Researcher: The target is an N-acetyltransferase, with this sequence: METAIRQYTEKDLAAVTKIWNEVVAEGNAFPQDTPFTPEEARAFFASQTFTGVAESGGRIVGFYILHPNNAGHCAHIANASYGVSSEARGTGMGERLVRHSLEMCRKHGFVGLQFNAVVSSNTAAIRLYEKLGFVRIGTAKNGYRFKDGHYEDLFLFNKPLI

The starting minibinder is: GVDYDDPHIREILKQFYRRYRGHNDPDYDMDEEVTDELVDELANDPDFRRAFETFLRLARKYPEMFPGYDLDN

Predicted starting complex, target first:
């Protein structure tokens, strides 16, 4: 099974948008609750510091976006979001995307990577981030409201890169 | 509409263009100066305008998704 992670280009828009909107529709990971139109997705991915795609056998099976976590004096810490197609889950793709984003953080001069919205029940993501050296630095109580109205906490994770 | 003569809009356009261009040309130098002449050309490019104006609408609707842009004012 050969998978390559490379830079997004506009030829990837339809495939990446499809995965992005799958994650949005699941309603258990991304804060966004309304799917992107193709034009919105194009503008959004174009606005990122870097967008990576995972390609397997000519198909896009995952992606990530990379951008500053905050502005101005705080723009040197990155933030990222990851998506894996339902058909590629359970194959180690999430770990490969996170590792690639850490390389790209360094290439783009970021000195850390922070996540602000890790749903507390996402035990697989939590284990992965801890394995990769991220530290849970805080909890936003009731930070995520599921479609059925119940709340879960959001965890904040941070990994220094210097 | 978007006022392409507004200095604040022109600065946001430069920030967006650097990233937009970087996605379409891996050899693009992100530190290269974006001249006012290039901004004028981009403001008259229908494809770029559509992407940029869509970005501005998203950034106004979801400012938390675009923290690396100076969207104040």
């Amino acid at each position: 099974m050969e998978t390559a992670i490379r830079q997004y280009t506009e030829k990837d828009l339809a495939a990446v948008t499809k995965i992005w909107n799958e994650v949005v529709a699941e309603g258990n990971a991304f804060p966004q609750d309304t799917p992107f139109t193709p034009e919105e997705a194009r503008a959004f991915f174009a606005s990122q510091t870097f967008t990576g795609v995972a390609e397997s056998g000519g198909r896009i099976v995952g992606f990530y976006i990379l951008h500053p976590n905050n502005a101005g004096h705080c723009a040197h810490i990155a933030n990222a979001s990851y998506g894996v197609s339902s058909e590629a889950r359970g194959t180690g793709m999430g770990e490969r995307l996170v590792r690639h984003s850490l390389e790209m953080c360094r290439k783009h001069g970021f000195v850390g990577l922070q996540f602000n919205a890790v749903v507390s029940s996402n035990t697989a993501a939590i284990r992965l981030y801890e394995k990769l050296g991220f530290v849970r630095i805080g909890t936003a109580k009731n930070g995520y409201r599921f479609k059925d109205g119940h709340y879960e906490d959001l965890f904040l994770f941070n990994k220094p890169l210097i | 509409g978007v006022d392409y003569d507004d200095p604040h809009i022109r600065e946001i356009l430069k920030q967006f263009y650097r990233r937009y261009r970087g996605h379409n040309d891996p050899d693009y130098d992100m530190d290269e100066e974006v001249t006012d002449e290039l901004v004028d050309e981009l403001a008259n490019d229908p494809d770029f305008r559509r992407a940029f104006e869509t970005f501005l609408r998203l950034a106004r609707k979801y400012p938390e998704m675009f923290p690396g842009y100076d969207l104040d004012n």

Modeller: All the structures and binding outcomes here are computed predictions, not measurements.

Researcher: Would R19→T help or hurt the interaction with the target?

Modeller: Help, the prediction says. In the binder's first helix, arginine lies against target S47, Q48 and T49. Threonine gives up T49 but hydrogen-bonds to the backbone of target A46, which may seat the helix better. This design becomes the parent for subsequent mutations.

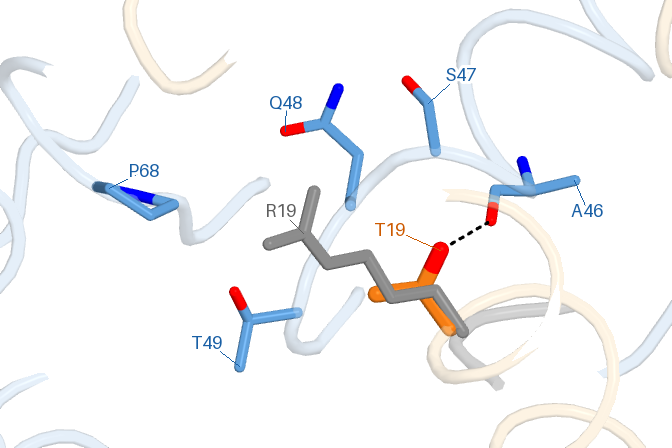
R19→T near target A46, S47, Q48 and T49, with the old side chain gray, the new one orange and target residues blue. These views use one predicted model apiece and draw its polar contacts as dashes; the description keeps to bonds found in a majority of the models.

Researcher: Does R50→K make this a better binder?

Modeller: No, it's predicted to be no different. Arginine in the third helix rests against target E39, while lysine only grazes it, suggesting that contact matters little. R50 stays.

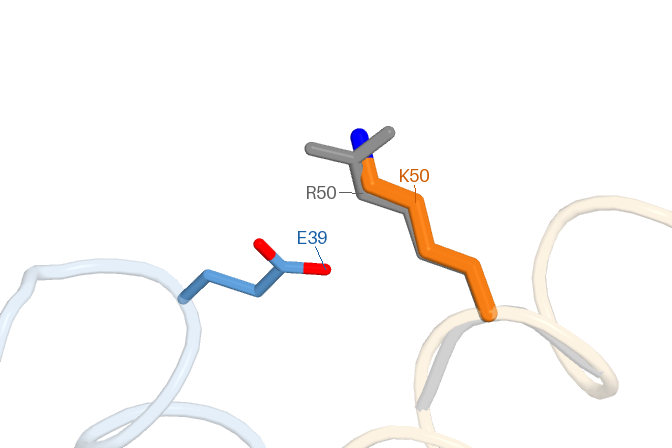
R50→K beside target E39.

Researcher: Give me a call on G68→Y: keep, cut, or indifferent?

Modeller: Indifferent; predicted binding is flat, so glycine stays. The loop tyrosine hydrogen-bonds to target S47 and Q48, but losses elsewhere, including binder D47's salt bridge with target R42, may offset that.

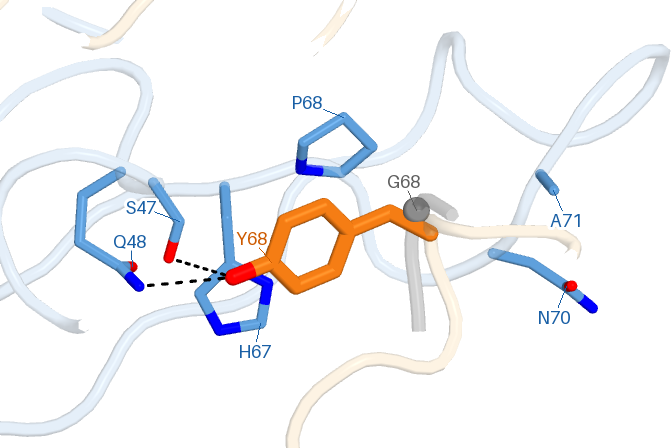
G68→Y near target S47, Q48, H67 and P68.

Researcher: Say we introduce R57→H. Gain, loss, or no real change?

Modeller: No real change is expected. Neither side chain engages the target consistently from this third-helix position, and the parent stands.

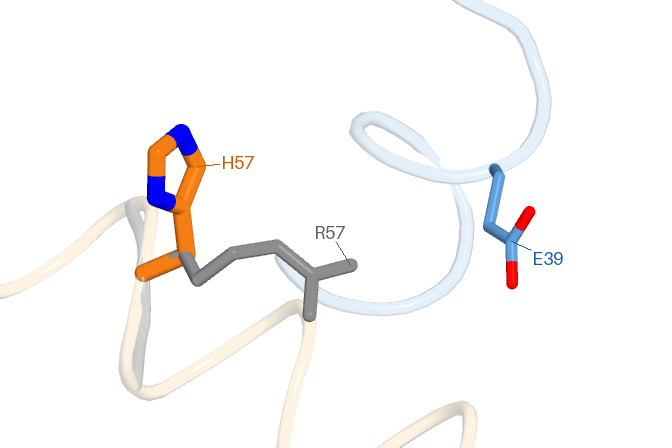
R57→H with target E39.

Researcher: Following F16→H, how does the binder compare with the parent?

Modeller: It's predicted to bind far worse. Phenylalanine covers target A46 and S47; histidine retains only S47, and binder T19 and Y20 lose their hydrogen bonds to A46. The larger, less polar ring probably holds the first helix in position, and it stays.

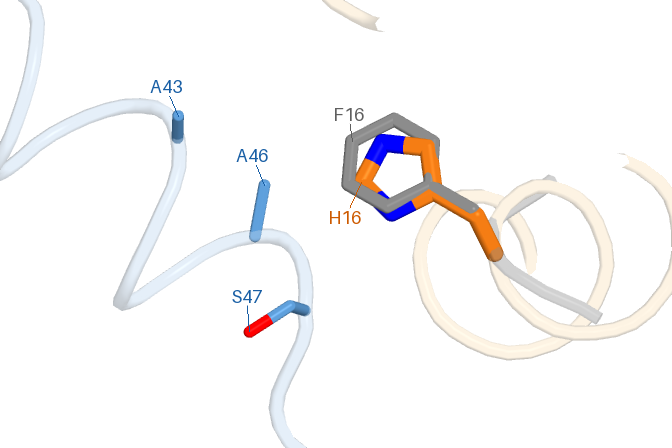
F16→H near target A43, A46 and S47.

Researcher: Do G22→N, H23→N, R50→H and L58→N together render the binder less effective?

Modeller: Yes, far less in the prediction, so all are dropped. New hydrogen bonds form to target Q7, A46 and E39, but binder position 58 loses target F36, and the salt bridge to target R42 goes. Losing leucine's hydrophobic contact may be costly, though this trial isolates no single mutation.

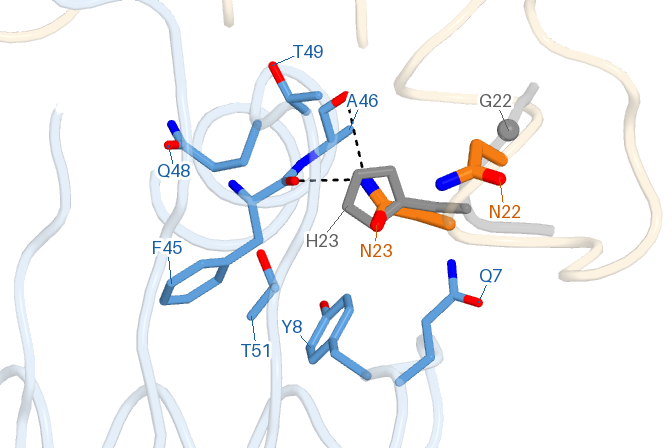
H23→N and G22→N near target Q7, Y8, F45 and A46.

Researcher: Would F66→Q help or hurt?

Modeller: Hurt badly, as modelled, so F66 stays. Glutamine in this loop still meets target F44 and adds a hydrogen bond to S47, but binder P67 loses its backbone bond to target A71. An amide is apparently a poor substitute for a ring against that aromatic surface.

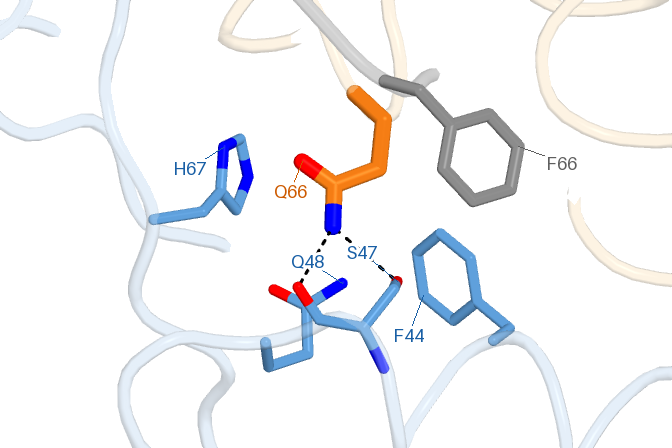
F66→Q near target F44 and S47.

Researcher: Do T19→H, Y20→L, T54→N and Y62→N make a better binder?

Modeller: No, a far worse one is predicted, and the parent stands. Binder positions 19 and 20 lose their hydrogen bonds to target A46, position 54 loses target E39 and E40, and position 62 its faint contact with target T34. Both contacting helices are affected, so I can't assign blame.

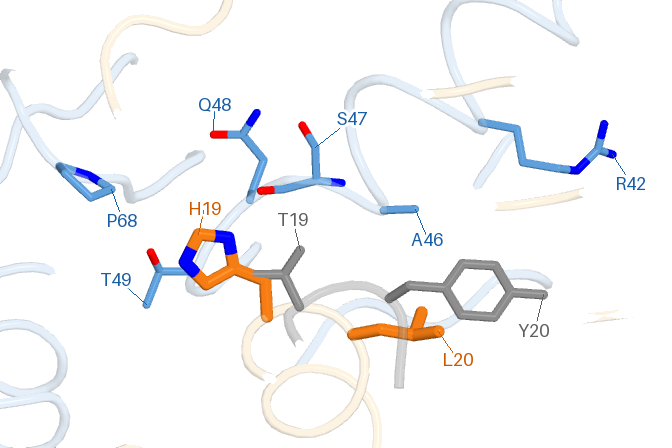
T19→H and Y20→L near target A46, S47, Q48 and T49.

Researcher: Your call on A51→V: keep, cut, or indifferent?

Modeller: Keep; predicted binding improves, making this the new parent. Alanine in the third helix scarcely reaches target R42 and A43, whereas valine sits against both. Its extra methyl groups probably fill a gap, outweighing binder T54's lost contact with target E39.

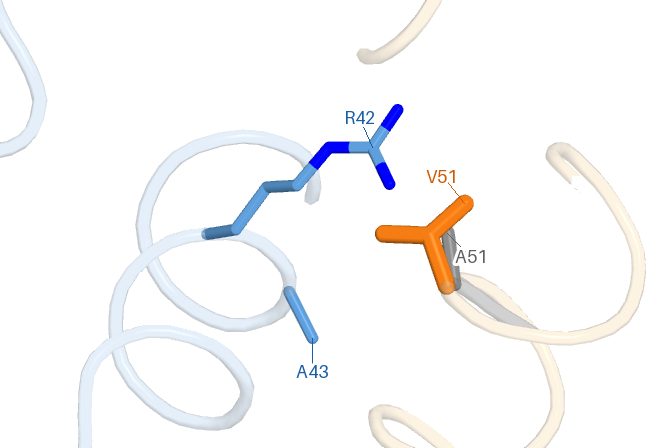
A51→V beside target R42 and A43.

Researcher: Say we add P67→A. Gain, loss, or no real change?

Modeller: No real change in computed binding, so proline stays. It contacts target H67 and N69 and bonds to A71 through its backbone. Alanine meets target N70 instead, suggesting this loop can settle in more than one way.

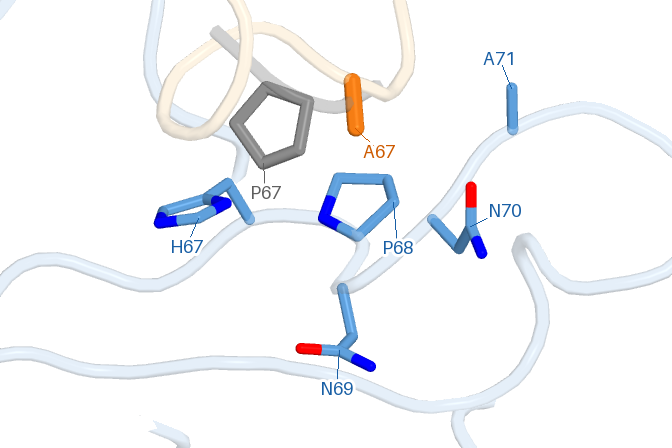
P67→A near target H67, N69, N70 and A71.

Researcher: After F16→A, T19→I, P26→K and D47→L, how does it compare with the parent?

Modeller: Predicted binding is far worse, and none carries forward. Binder positions 16, 26 and 47 disengage, removing the salt bridge to target R42, and positions 19 and 20 lose their bonds to target A46. The earlier histidine trial makes losing F16 a suspect, without proving it here.

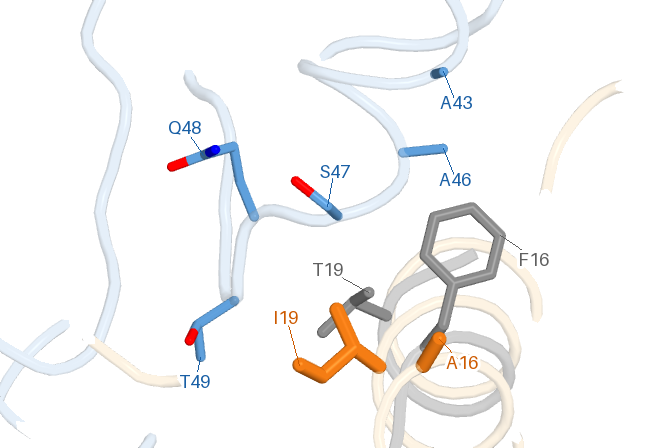
T19→I and F16→A near target A46, S47 and Q48.

Researcher: Do H23→T, P26→E, E33→P and E41→A render it less effective?

Modeller: No; it's predicted to be about equally effective, so the parent stands. Threonine keeps target Y8 but trades histidine's bonds to F45 and T51 for a backbone bond with E10. The new glutamate meets target T9, while binder positions 33 and 41 make no lasting contact.

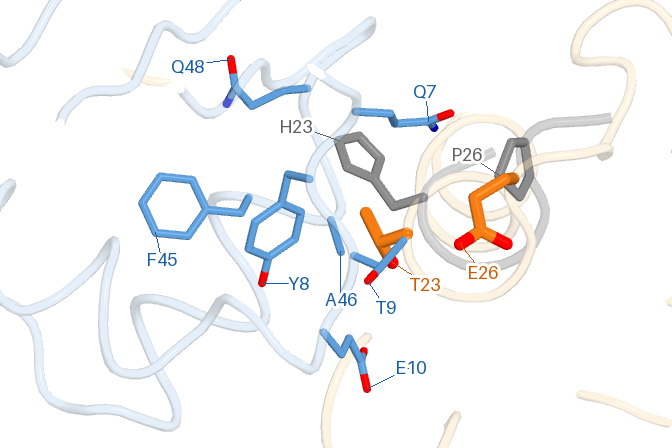
H23→T and P26→E near target Y8, T9, E10 and F45.

Researcher: Would T19→L, G22→T, R50→N and V51→E help or hurt?

Modeller: Hurt greatly, by the prediction, so they're discarded. Binder positions 19 and 22 lose their hydrogen bonds to target A46 and Q7. Asparagine removes a like charge near target R42, and glutamate still contacts R42 and A43, yet binder D47's salt bridge disappears. These effects can't be separated.

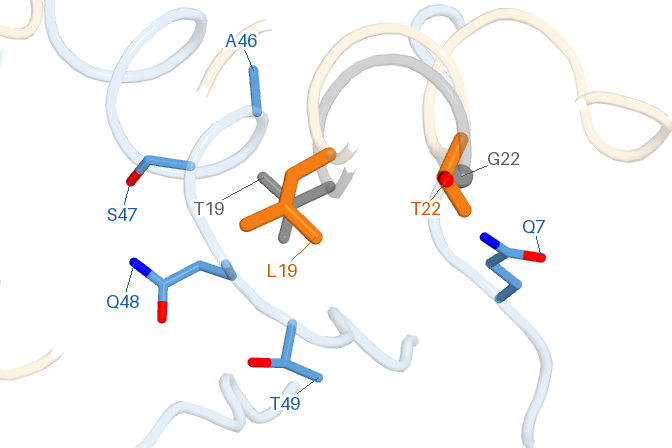
T19→L and G22→T near target Q7, A46 and S47.

Researcher: Do Y20→F, P26→S, V51→A and F66→Y make a better binder?

Modeller: No, a far worse one as modelled, and the parent stays. Both aromatic replacements preserve their contacts, and serine, like proline, only brushes target Q7. Alanine gives up valine's fit against target R42 and A43, which probably contributes, but the contacts don't fully explain so large a drop.

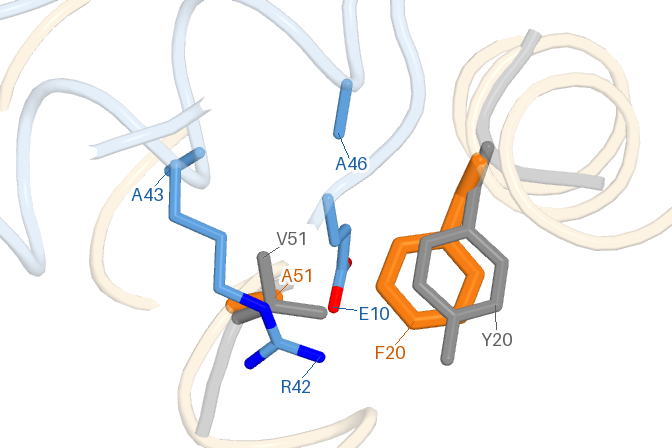
Y20→F and V51→A near target R42, A43 and A46.

Researcher: Keep, cut, or indifferent on F16→K, D47→N, F66→D and P67→A?

Modeller: Cut; predicted binding worsens sharply. The binder has no reliable placement, so its new contacts can't be read. Putting charges in place of the two rings that cover target F44, A46 and S47 is a plausible cause.

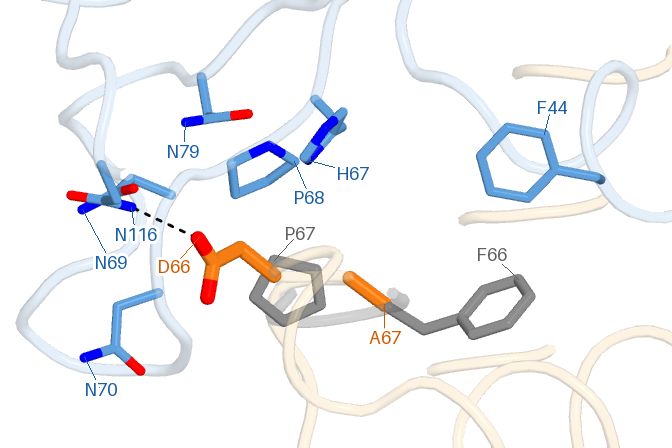
P67→A and F66→D with target F44, H67 and N69.

Researcher: Say we combine G22→A, H23→T, N24→L and K61→R. Gain, loss, or no real change?

Modeller: A predicted gain, and all four enter the parent. Alanine keeps the backbone bond to target Q7, threonine contacts Y8 and bonds backbone to backbone with E10, and leucine leans on E10, which asparagine hardly reaches. Binder position 61 remains disengaged. Alanine and leucine may also steady the helix end, but no mutation earns the credit alone.

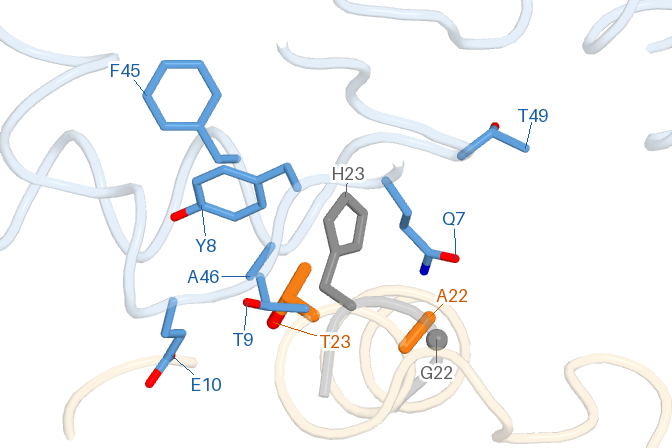
H23→T and G22→A near target Q7, Y8, T9 and E10.

Researcher: Following F16→Y, how does the binder compare with the parent?

Modeller: It's expected to bind comparably, so F16 stays. Tyrosine preserves the contacts with target A46 and S47 and adds a hydrogen bond to A43's backbone. The six-membered ring seems to matter more than the hydroxyl.

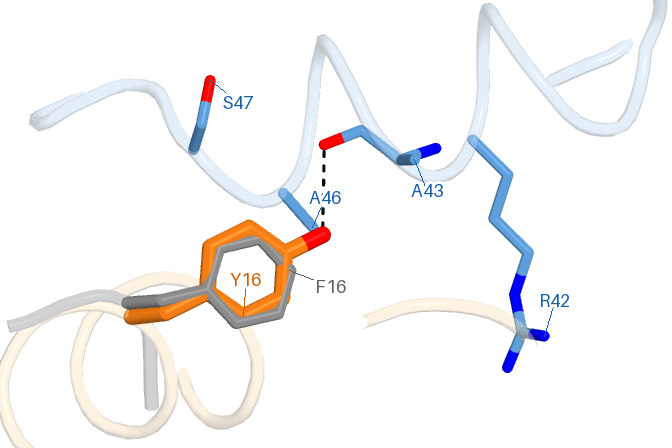
F16→Y near target A43, A46 and S47.

Researcher: Does F55→H render the binder less effective?

Modeller: Yes, less effective in the prediction, so F55 stays. Both rings reach target S47 from the third helix, so that contact doesn't explain it. Histidine's polarity may unsettle the nearby loop, where binder M65 loses target Q32 and F36.

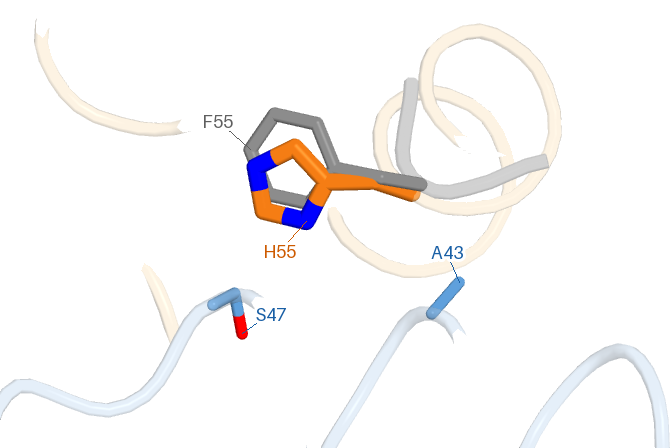
F55→H near target A43 and S47.

Researcher: Which design comes out best overall?

Modeller: The one carrying R19→T, G22→A, H23→T, N24→L, A51→V and K61→R. It's predicted to bind far better than the start, with a confidently modelled interface: GVDYDDPHIREILKQFYRTYRATLDPDYDMDEEVTDELVDELANDPDFRRVFETFLRLARRYPEMFPGYDLDN

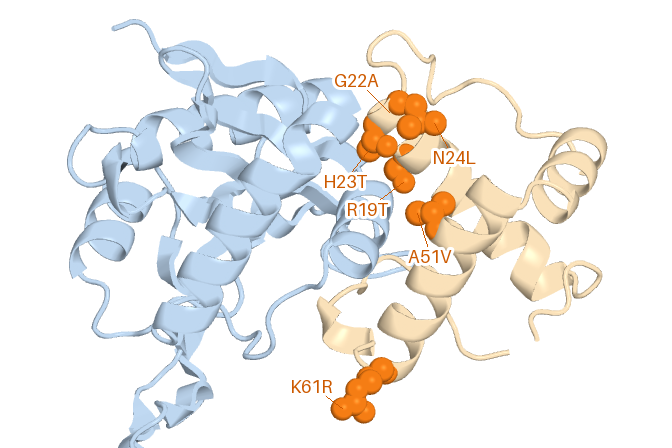
The final complex, with the target pale blue, the binder pale orange and side chains that differ from the start as orange spheres.

Researcher: What does this target want from a binder?

Modeller: The predictions favor nonpolar cover over the target helix from R42 to S47. That means phenylalanine or tyrosine at binder position 16, phenylalanine at 55 and 66, and valine at 51. They also favor hydrogen bonds to target A46's backbone, from a threonine at binder position 19 and the backbone at 20. Alanine, threonine and leucine at binder positions 22 to 24 appear to suit target Q7 to E10, though that evidence comes from a combined change.

Binder positions 50, 57, 67 and 68 tolerate the single replacements tried. The predictions argue against exchanging the interface phenylalanines for histidine, glutamine or charged residues, and against combinations that break the bonds to target A46. An added hydrogen bond alone is no reason to expect tighter binding.